The target is the molybdopterin synthase sulfur carrier subunit from a Planctomycetaceae bacterium: MTLKIKLFAAAAQAIDSDHVRVACATPVTIPALKLLLIEQHPSLETILPYCRFAVDHEFISDDYAITADHELALIPPVSGG

The starting design is a 77-residue helical minibinder: SMSAAARRARARARRMVNRLYRVISEFGEGEEEDVDELEEVIEETEEALVSPELRRKYADLLEFARKLAEKLRRRQQ

Here is the predicted structure of the unmutated complex.
Amino acid sequence: MTLKIKLFAAAAQAIDSDHVRVACATPVTIPALKLLLIEQHPSLETILPYCRFAVDHEFISDDYAITADHELALIPPVSGG
Amino acid sequence: SMSAAARRARARARRMVNRLYRVISEFGEGEEEDVDELEEVIEETEEALVSPELRRKYADLLEFARKLAEKLRRRQQ
């Protein structure tokens, strides 16, 4: 199955798109999802360790169980901030 | 050629979008707790998006910001 992740800022620039799709089984946690994203979209590798995920427009803990029903966004950090 | 007014409007929109993004990011890092500020910056950003092109370009960010603000406000009750 695939998850759709909305991209902002540097992540959108790295992919040249406002979203990305990742193949994964659900439920999935953030650390596992990050590893799959690096495997399937290597251009994200340098920023992904510093990004936060939002699930259904909320920032969540790393142990949250993400499913296909959730809306996902990847939020890169702001430099100097 | 693009007018000076159009250039100023795009520049203001970029500044407000960057400020909005910074506030959102600070909530994700746990460094920001002021939902009133987030709501104010959302309103100012919406006002800066004076053209349909700008509104389409930043529609997803504004929707995310509005939903985030709604959820944060509910938690503060």

The binder's first and third helices lie across a largely hydrophobic patch of the target, formed by Phe8, Ala9, Ala54, Phe59, Ala73 and Ile75 to Val78. Around it sit the target's polar Lys6, Asp18, Arg52, His57 and Glu58. Every structure and binding effect here is computed, not measured. Each step mutates the best design so far, called the template.

## Step 1: S25A, L61N and L68F

In the binder, Ser25 grazes target Ile75 to Val78, Leu61 rests on target Phe8, and Leu68 on target Phe59. Does the S25A, L61N, L68F variant bind more or less avidly than the template?

Less avidly, by prediction. Phe68 adds target His57 and Ala25 settles on target Val78, but the binder's Tyr21 loses its hold on target Pro76 and Val78. That loss may outweigh the gains.

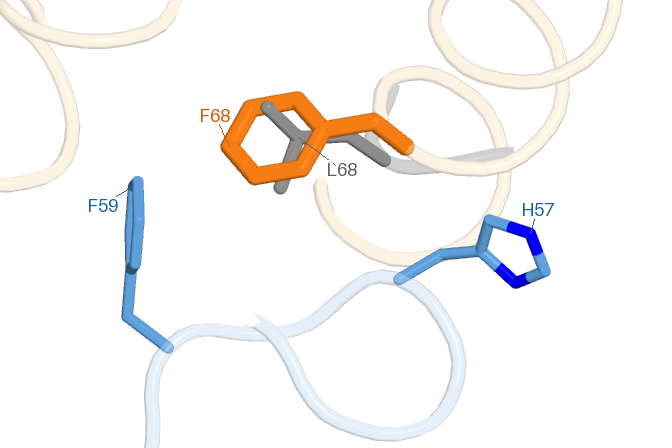
L68F beside target His57 and Phe59, with the old side chain in gray, the new one in orange and target residues in blue. Throughout, dashed lines are the polar contacts of just the one model drawn; the discussion ignores those that don't recur across predictions.

## Step 2: S25A and L68F

Ser25 and Leu68 still face the target's Ile75 to Val78 stretch and Phe59. Are S25A and L68F on their own a good or bad idea?

A good idea: predicted affinity rises, and both join the template. Phe68 meets target Phe59 ring to ring, while Tyr21 gains target Phe8 and keeps its hydrogen bond to the Pro76 backbone. Both mutations plausibly suit this greasy surface. The comparison also pins step 1's loss on L61N, in that setting.

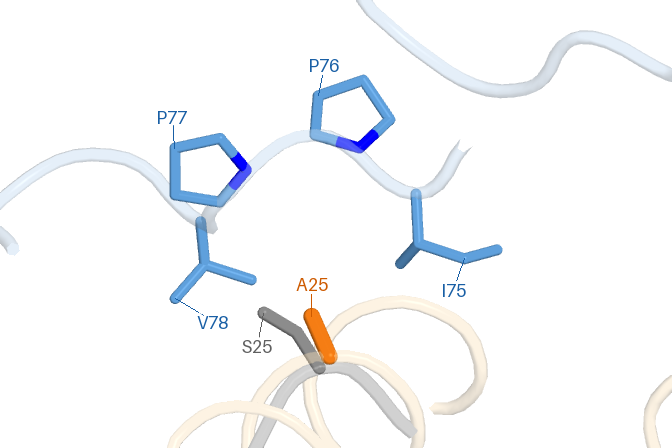
S25A near target Ile75, Pro76, Pro77 and Val78.

## Step 3: D60N and R75K

The binder's Asp60 forms a salt bridge with target Lys6 but lies close to the like-charged Asp18. Its Arg75 pairs with target Glu58. Do D60N and R75K improve binding?

Yes, the prediction improves, and both are carried forward. Lys75 keeps the salt bridge, while Asn60 gives up Lys6 and hydrogen-bonds to target Asp18. Relief of charge repulsion is a likely reason, though neither mutation is tested alone.

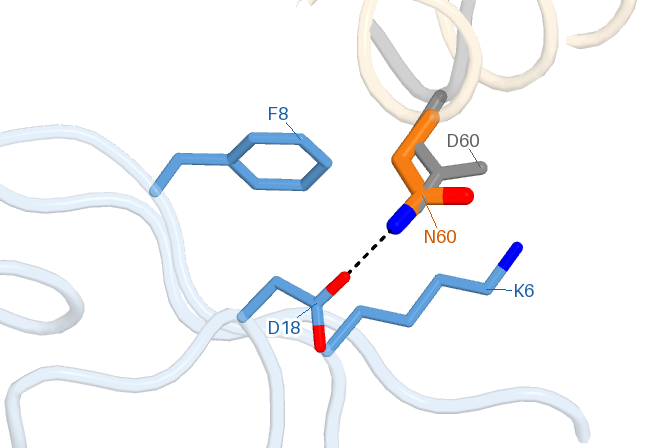
D60N with target Lys6, Phe8 and Asp18.

## Step 4: N60V and F64R

Asn60 bonds to target Asp18, and the binder's Phe64 nestles among target Phe8, Ala54, His57, Ala73 and Ile75. Is binding tighter or looser with N60V and F64R?

Far looser in the prediction, with no reliable bound structure. Valine cannot make the side-chain hydrogen bond, and arginine would bring charge into a mostly nonpolar pocket, probably the greater cost.

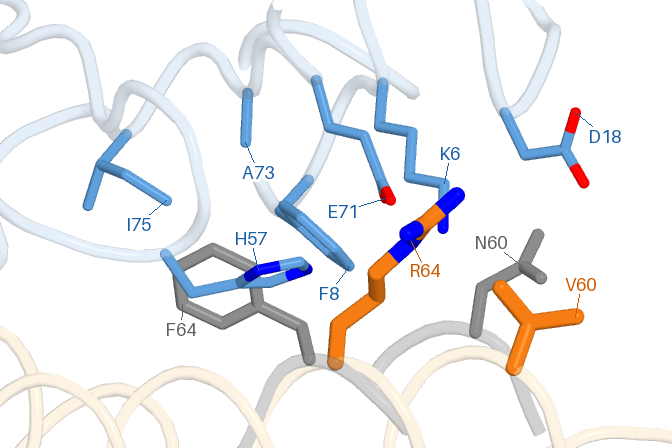
F64R and N60V laid onto the template's pose, with target Lys6, Phe8, Asp18, His57, Glu71, Ala73 and Ile75.

## Step 5: Y21F and E63S

Tyr21 touches target Phe8, Ala9, Ile75 and Val78 and bonds to the Pro76 backbone. The binder's Glu63 only brushes target Lys6. Good idea or bad to make Y21F and E63S?

Bad, as modelled binding drops. Phe21 keeps most of the packing but has no hydroxyl for the bond, and Ser63 makes no lasting contact. Either mutation could be responsible.

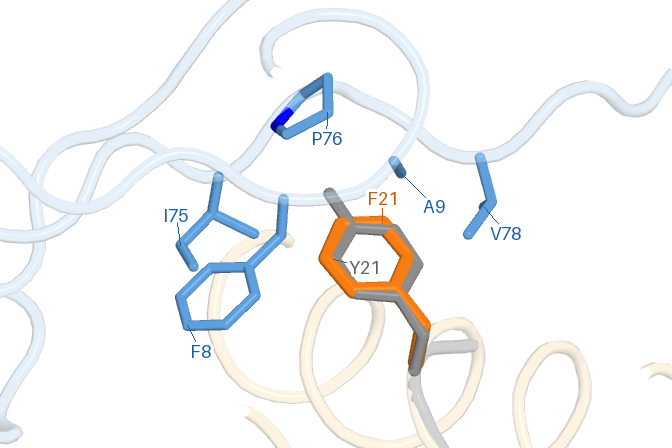
Y21F among target Phe8, Ala9, Ile75, Pro76 and Val78.

## Step 6: Y21I and G28D

Tyr21 fills the same niche, and the binder's Gly28 hydrogen-bonds through its backbone to target Arg52. Do Y21I and G28D help?

No, computed binding is worse. Asp28 and the binder's Glu29 both gain salt bridges to Arg52, but Ile21 reaches only target Pro76 and Val78. The new charge pairs apparently cannot replace a ring's broad coverage.

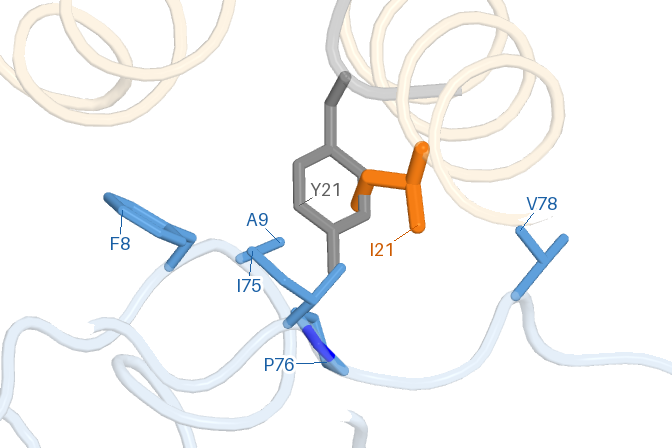
Y21I with target Phe8, Ala9, Ile75, Pro76 and Val78.

## Step 7: Y21E and E29K

Tyr21 lies between target Phe8 and Val78, and Glu29 bonds to the Val78 backbone. Do Y21E and E29K strengthen or weaken binding?

They weaken it greatly by prediction, leaving no trustworthy pose. Glu21 would bury a charge among hydrophobic residues, and Lys29 might repel target Arg52.

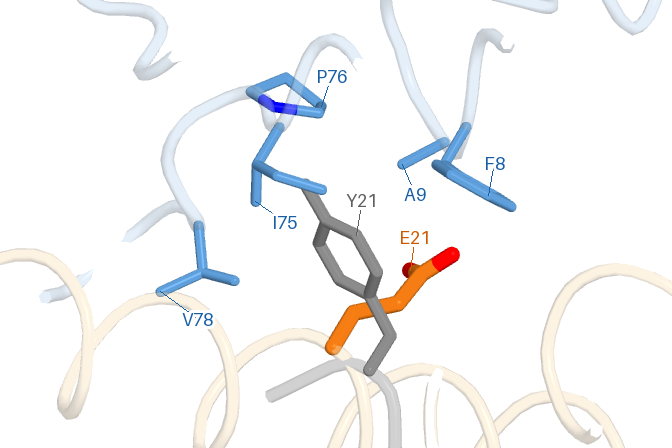
Y21E beside target Phe8, Ala9, Ile75, Pro76 and Val78.

## Step 8: E29D and L61Y

Glu29 holds the backbone of target Val78, and Leu61 leans on target Phe8. Are E29D and L61Y a good idea?

No, predicted affinity falls. Asp29 pairs with target Arg52, and Tyr61 bonds to the backbone of target Ala9. However, Tyr21 loses Ala9 and its bond to Pro76, so the two tyrosines may be competing for space.

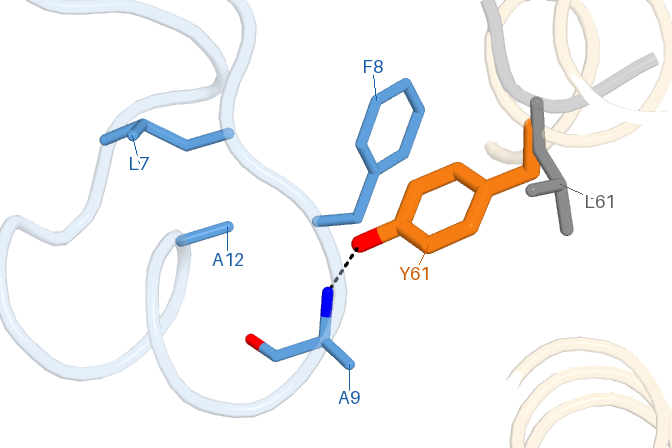
L61Y with target Leu7, Phe8, Ala9 and Ala12.

## Step 9: Y21F, E32Q and L61N

Tyr21 and Leu61 both touch target Phe8, while Glu32, in a binder loop, has no regular partner. Do Y21F, E32Q and L61N improve binding?

Yes, predicted binding improves, and all three enter the template. Phe21 covers target Phe8, Ala9, Ile75 and Pro76, and Asn61 bonds to the Ala9 backbone. The binder's Arg14 and Val17 now engage target Gln13 and Ala9, although Asn60 lets go of Asp18.

Y21F and L61N each appeared in a losing variant earlier. Perhaps together they let the first helix sit closer, but Gln32 could contribute even without touching the target.

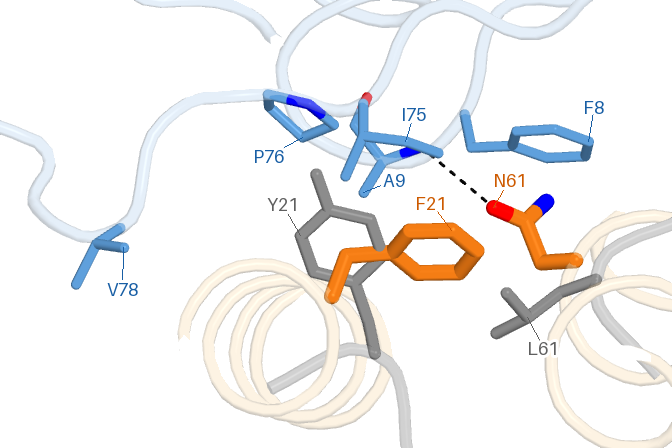
Y21F and L61N with target Phe8, Ala9, Ile75, Pro76 and Val78.

## Step 10: G28P and E29M

Gly28 and Glu29 now both hold target Arg52, by a backbone bond and a salt bridge. Is the G28P, E29M variant more or less avid?

Less avid, as modelled. Both new residues merely skim Arg52, which bonds to the backbone of the binder's Ala25 and Phe27 instead. The binder's Ile24 also leaves target Phe59. Methionine cannot pair charges, and proline may distort the helix.

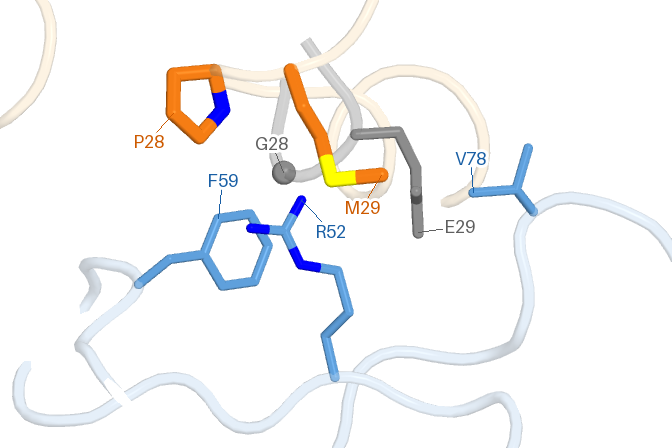
E29M and G28P near target Arg52, Phe59 and Val78.

## Step 11: N60R, F64M and F68L

Asn60 grazes target Phe8, Phe64 fills its pocket, and Phe68 rests on target Phe59. Are N60R, F64M and F68L good or bad for binding?

Very bad: predicted binding collapses, with no dependable pose. The third helix loses two rings at once, and Arg60 adds positive charge near target Lys6. Any of these could hurt.

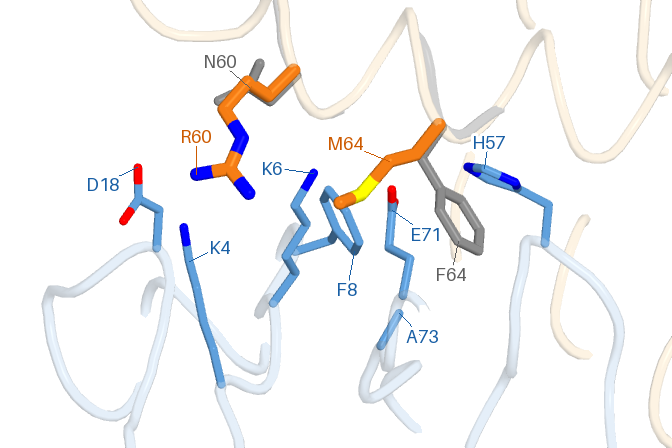
F64M and N60R laid onto the template's pose, with target Lys4, Lys6, Phe8, Asp18, His57, Glu71 and Ala73.

## Step 12: F21I and E26N

Phe21 spans target Phe8, Ala9, Ile75 and Pro76, and the binder's Glu26 lies against target Val78. Do F21I and E26N improve matters?

No, computed binding is far worse. Ile21 keeps only Phe8 and Pro76, Asn26 scarcely reaches Val78, and Arg14 and Val17 lose their target contacts. As in step 6, isoleucine seems a poor substitute for a flat ring.

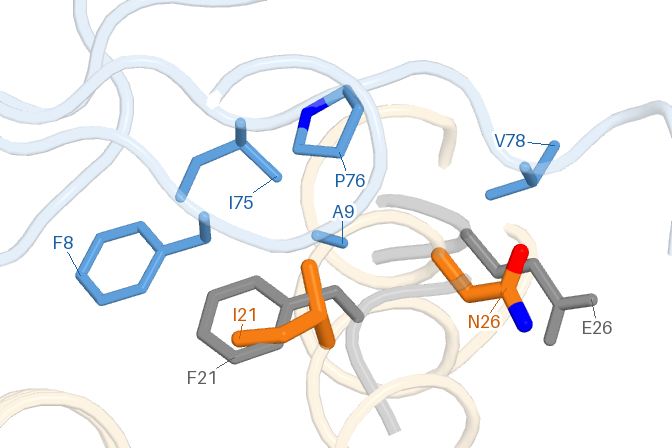
F21I and E26N with target Phe8, Ala9, Ile75, Pro76 and Val78.

## Step 13: G28N and F64M

Gly28 bonds to target Arg52, and Phe64 sits against target Ala54, Ile75 and their neighbours. Do G28N and F64M tighten or loosen binding?

They loosen it sharply in the prediction, and no convincing complex emerges. Every variant lacking Phe64 has ended this way, suggesting that the pocket needs the ring, though each carries other mutations.

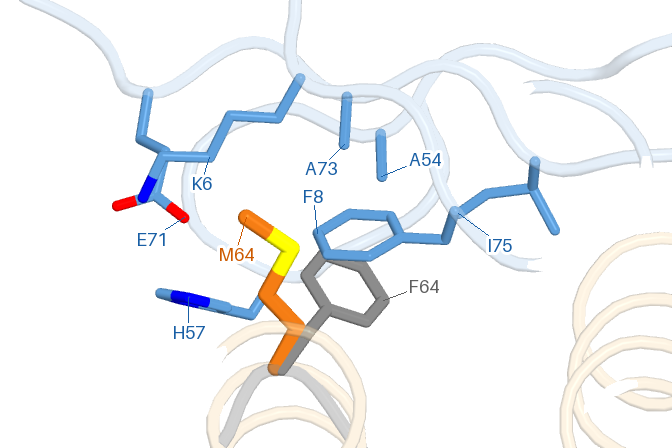
F64M laid onto the template's pose, with target Lys6, Phe8, Ala54, His57, Glu71, Ala73 and Ile75.

## Step 14: V17A and K67F

Val17 touches target Ala9, and the binder's Lys67 lies along target His57. Are V17A and K67F a good move?

No, predicted affinity plunges and the pose becomes uncertain. Alanine may leave a gap, and phenylalanine may suit the polar loop around His57 poorly, but these modest contacts do not explain so large a fall.

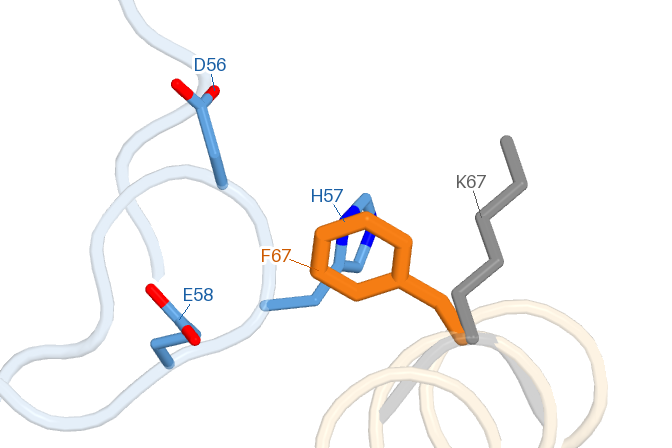
K67F laid onto the template's pose, with target Asp56, His57 and Glu58.

## Step 15: E29D, K67E and F68M

Glu29 pairs with target Arg52, Lys67 touches target His57, and Phe68 meets target Phe59. Do E29D, K67E and F68M improve binding?

No, modelled binding worsens, and the binder docks differently. Asp29 now bonds to the backbone of target Ala9, Met68 lands on target Val78, and Glu67 finds no stable partner. Repulsion between Glu67 and target Asp56 and Glu58 might disfavor the old pose.

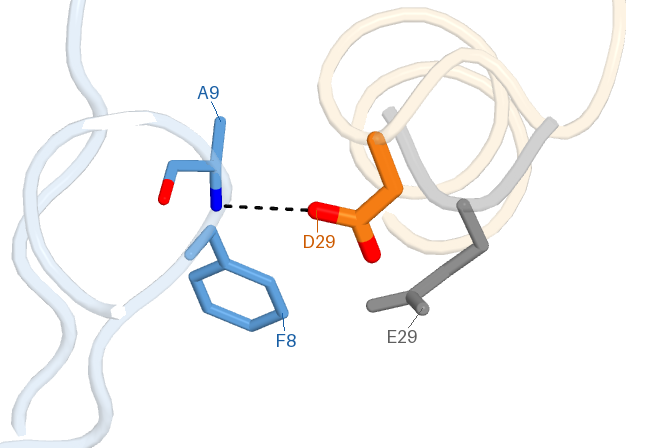
E29D with target Phe8 and Ala9, the old binder laid onto the new pose.

## Step 16: I24M and E26H

Ile24 presses on target Phe59, and Glu26 on target Val78. Is binding more or less avid with I24M and E26H?

Less avid, by prediction. Met24 hardly meets Phe59, and His26 drifts from the target. Ala25 also loses Val78, and Phe64 loses Ala54, which suggests a looser fit across both helices.

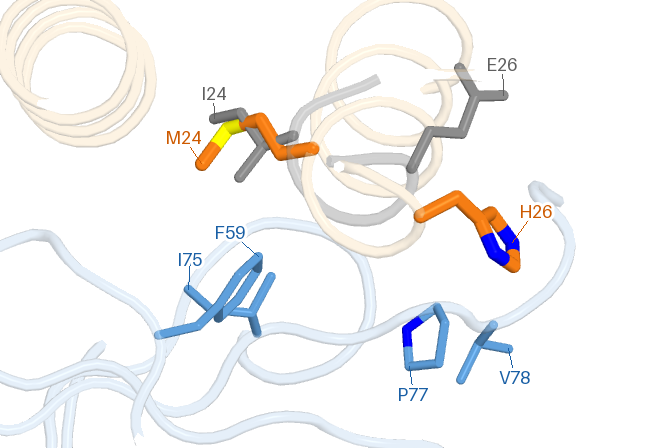
I24M and E26H with target Phe59, Ile75, Pro77 and Val78.

The best design overall comes from step 9 and carries Y21F, S25A, E32Q, D60N, L61N, L68F and R75K. Its interface is confidently modelled, and it is predicted to bind far better than the start.

Its sequence is: SMSAAARRARARARRMVNRLFRVIAEFGEGEQEDVDELEEVIEETEEALVSPELRRKYANNLEFARKFAEKLRRKQQ

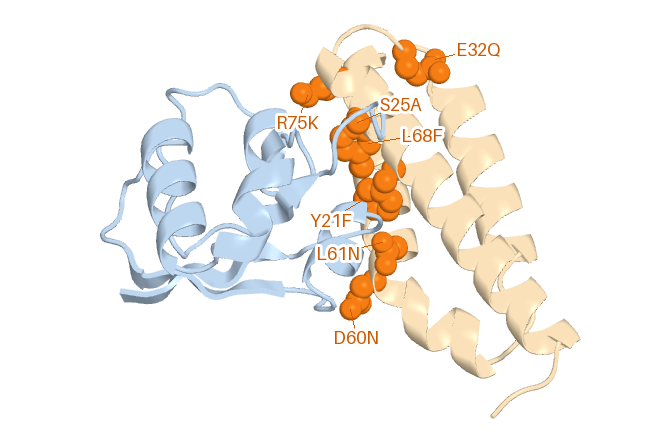
The whole final complex, with the target in pale blue, the binder in pale orange and side chains that differ from the start as orange spheres.

So what does this target want? The predictions favor an aromatic core on the binder: Phe64 in the pocket by target Ala54 and Ile75, a ring at position 21 across target Phe8, Ala9 and Pro76, and Phe68 beside Ile24 on target Phe59. Val17, Ala25 and Glu26 extend the packing to target Ala9 and Val78. Asn61 is favored in the company of Phe21 and Gln32, but not in the Tyr21 setting tried.

At the rim, the predictions favor binder Gly28 and Glu29 facing target Arg52, lysines at 67, 71 and 75 along target Asp56 to Glu58, Arg14 and Asn18 on target Gln13, and a neutral asparagine at 60. They disfavor charged or non-aromatic residues at 21 and 64, and new polar contacts that come at the expense of core packing. Because the mutations come in groups, these preferences remain inferences.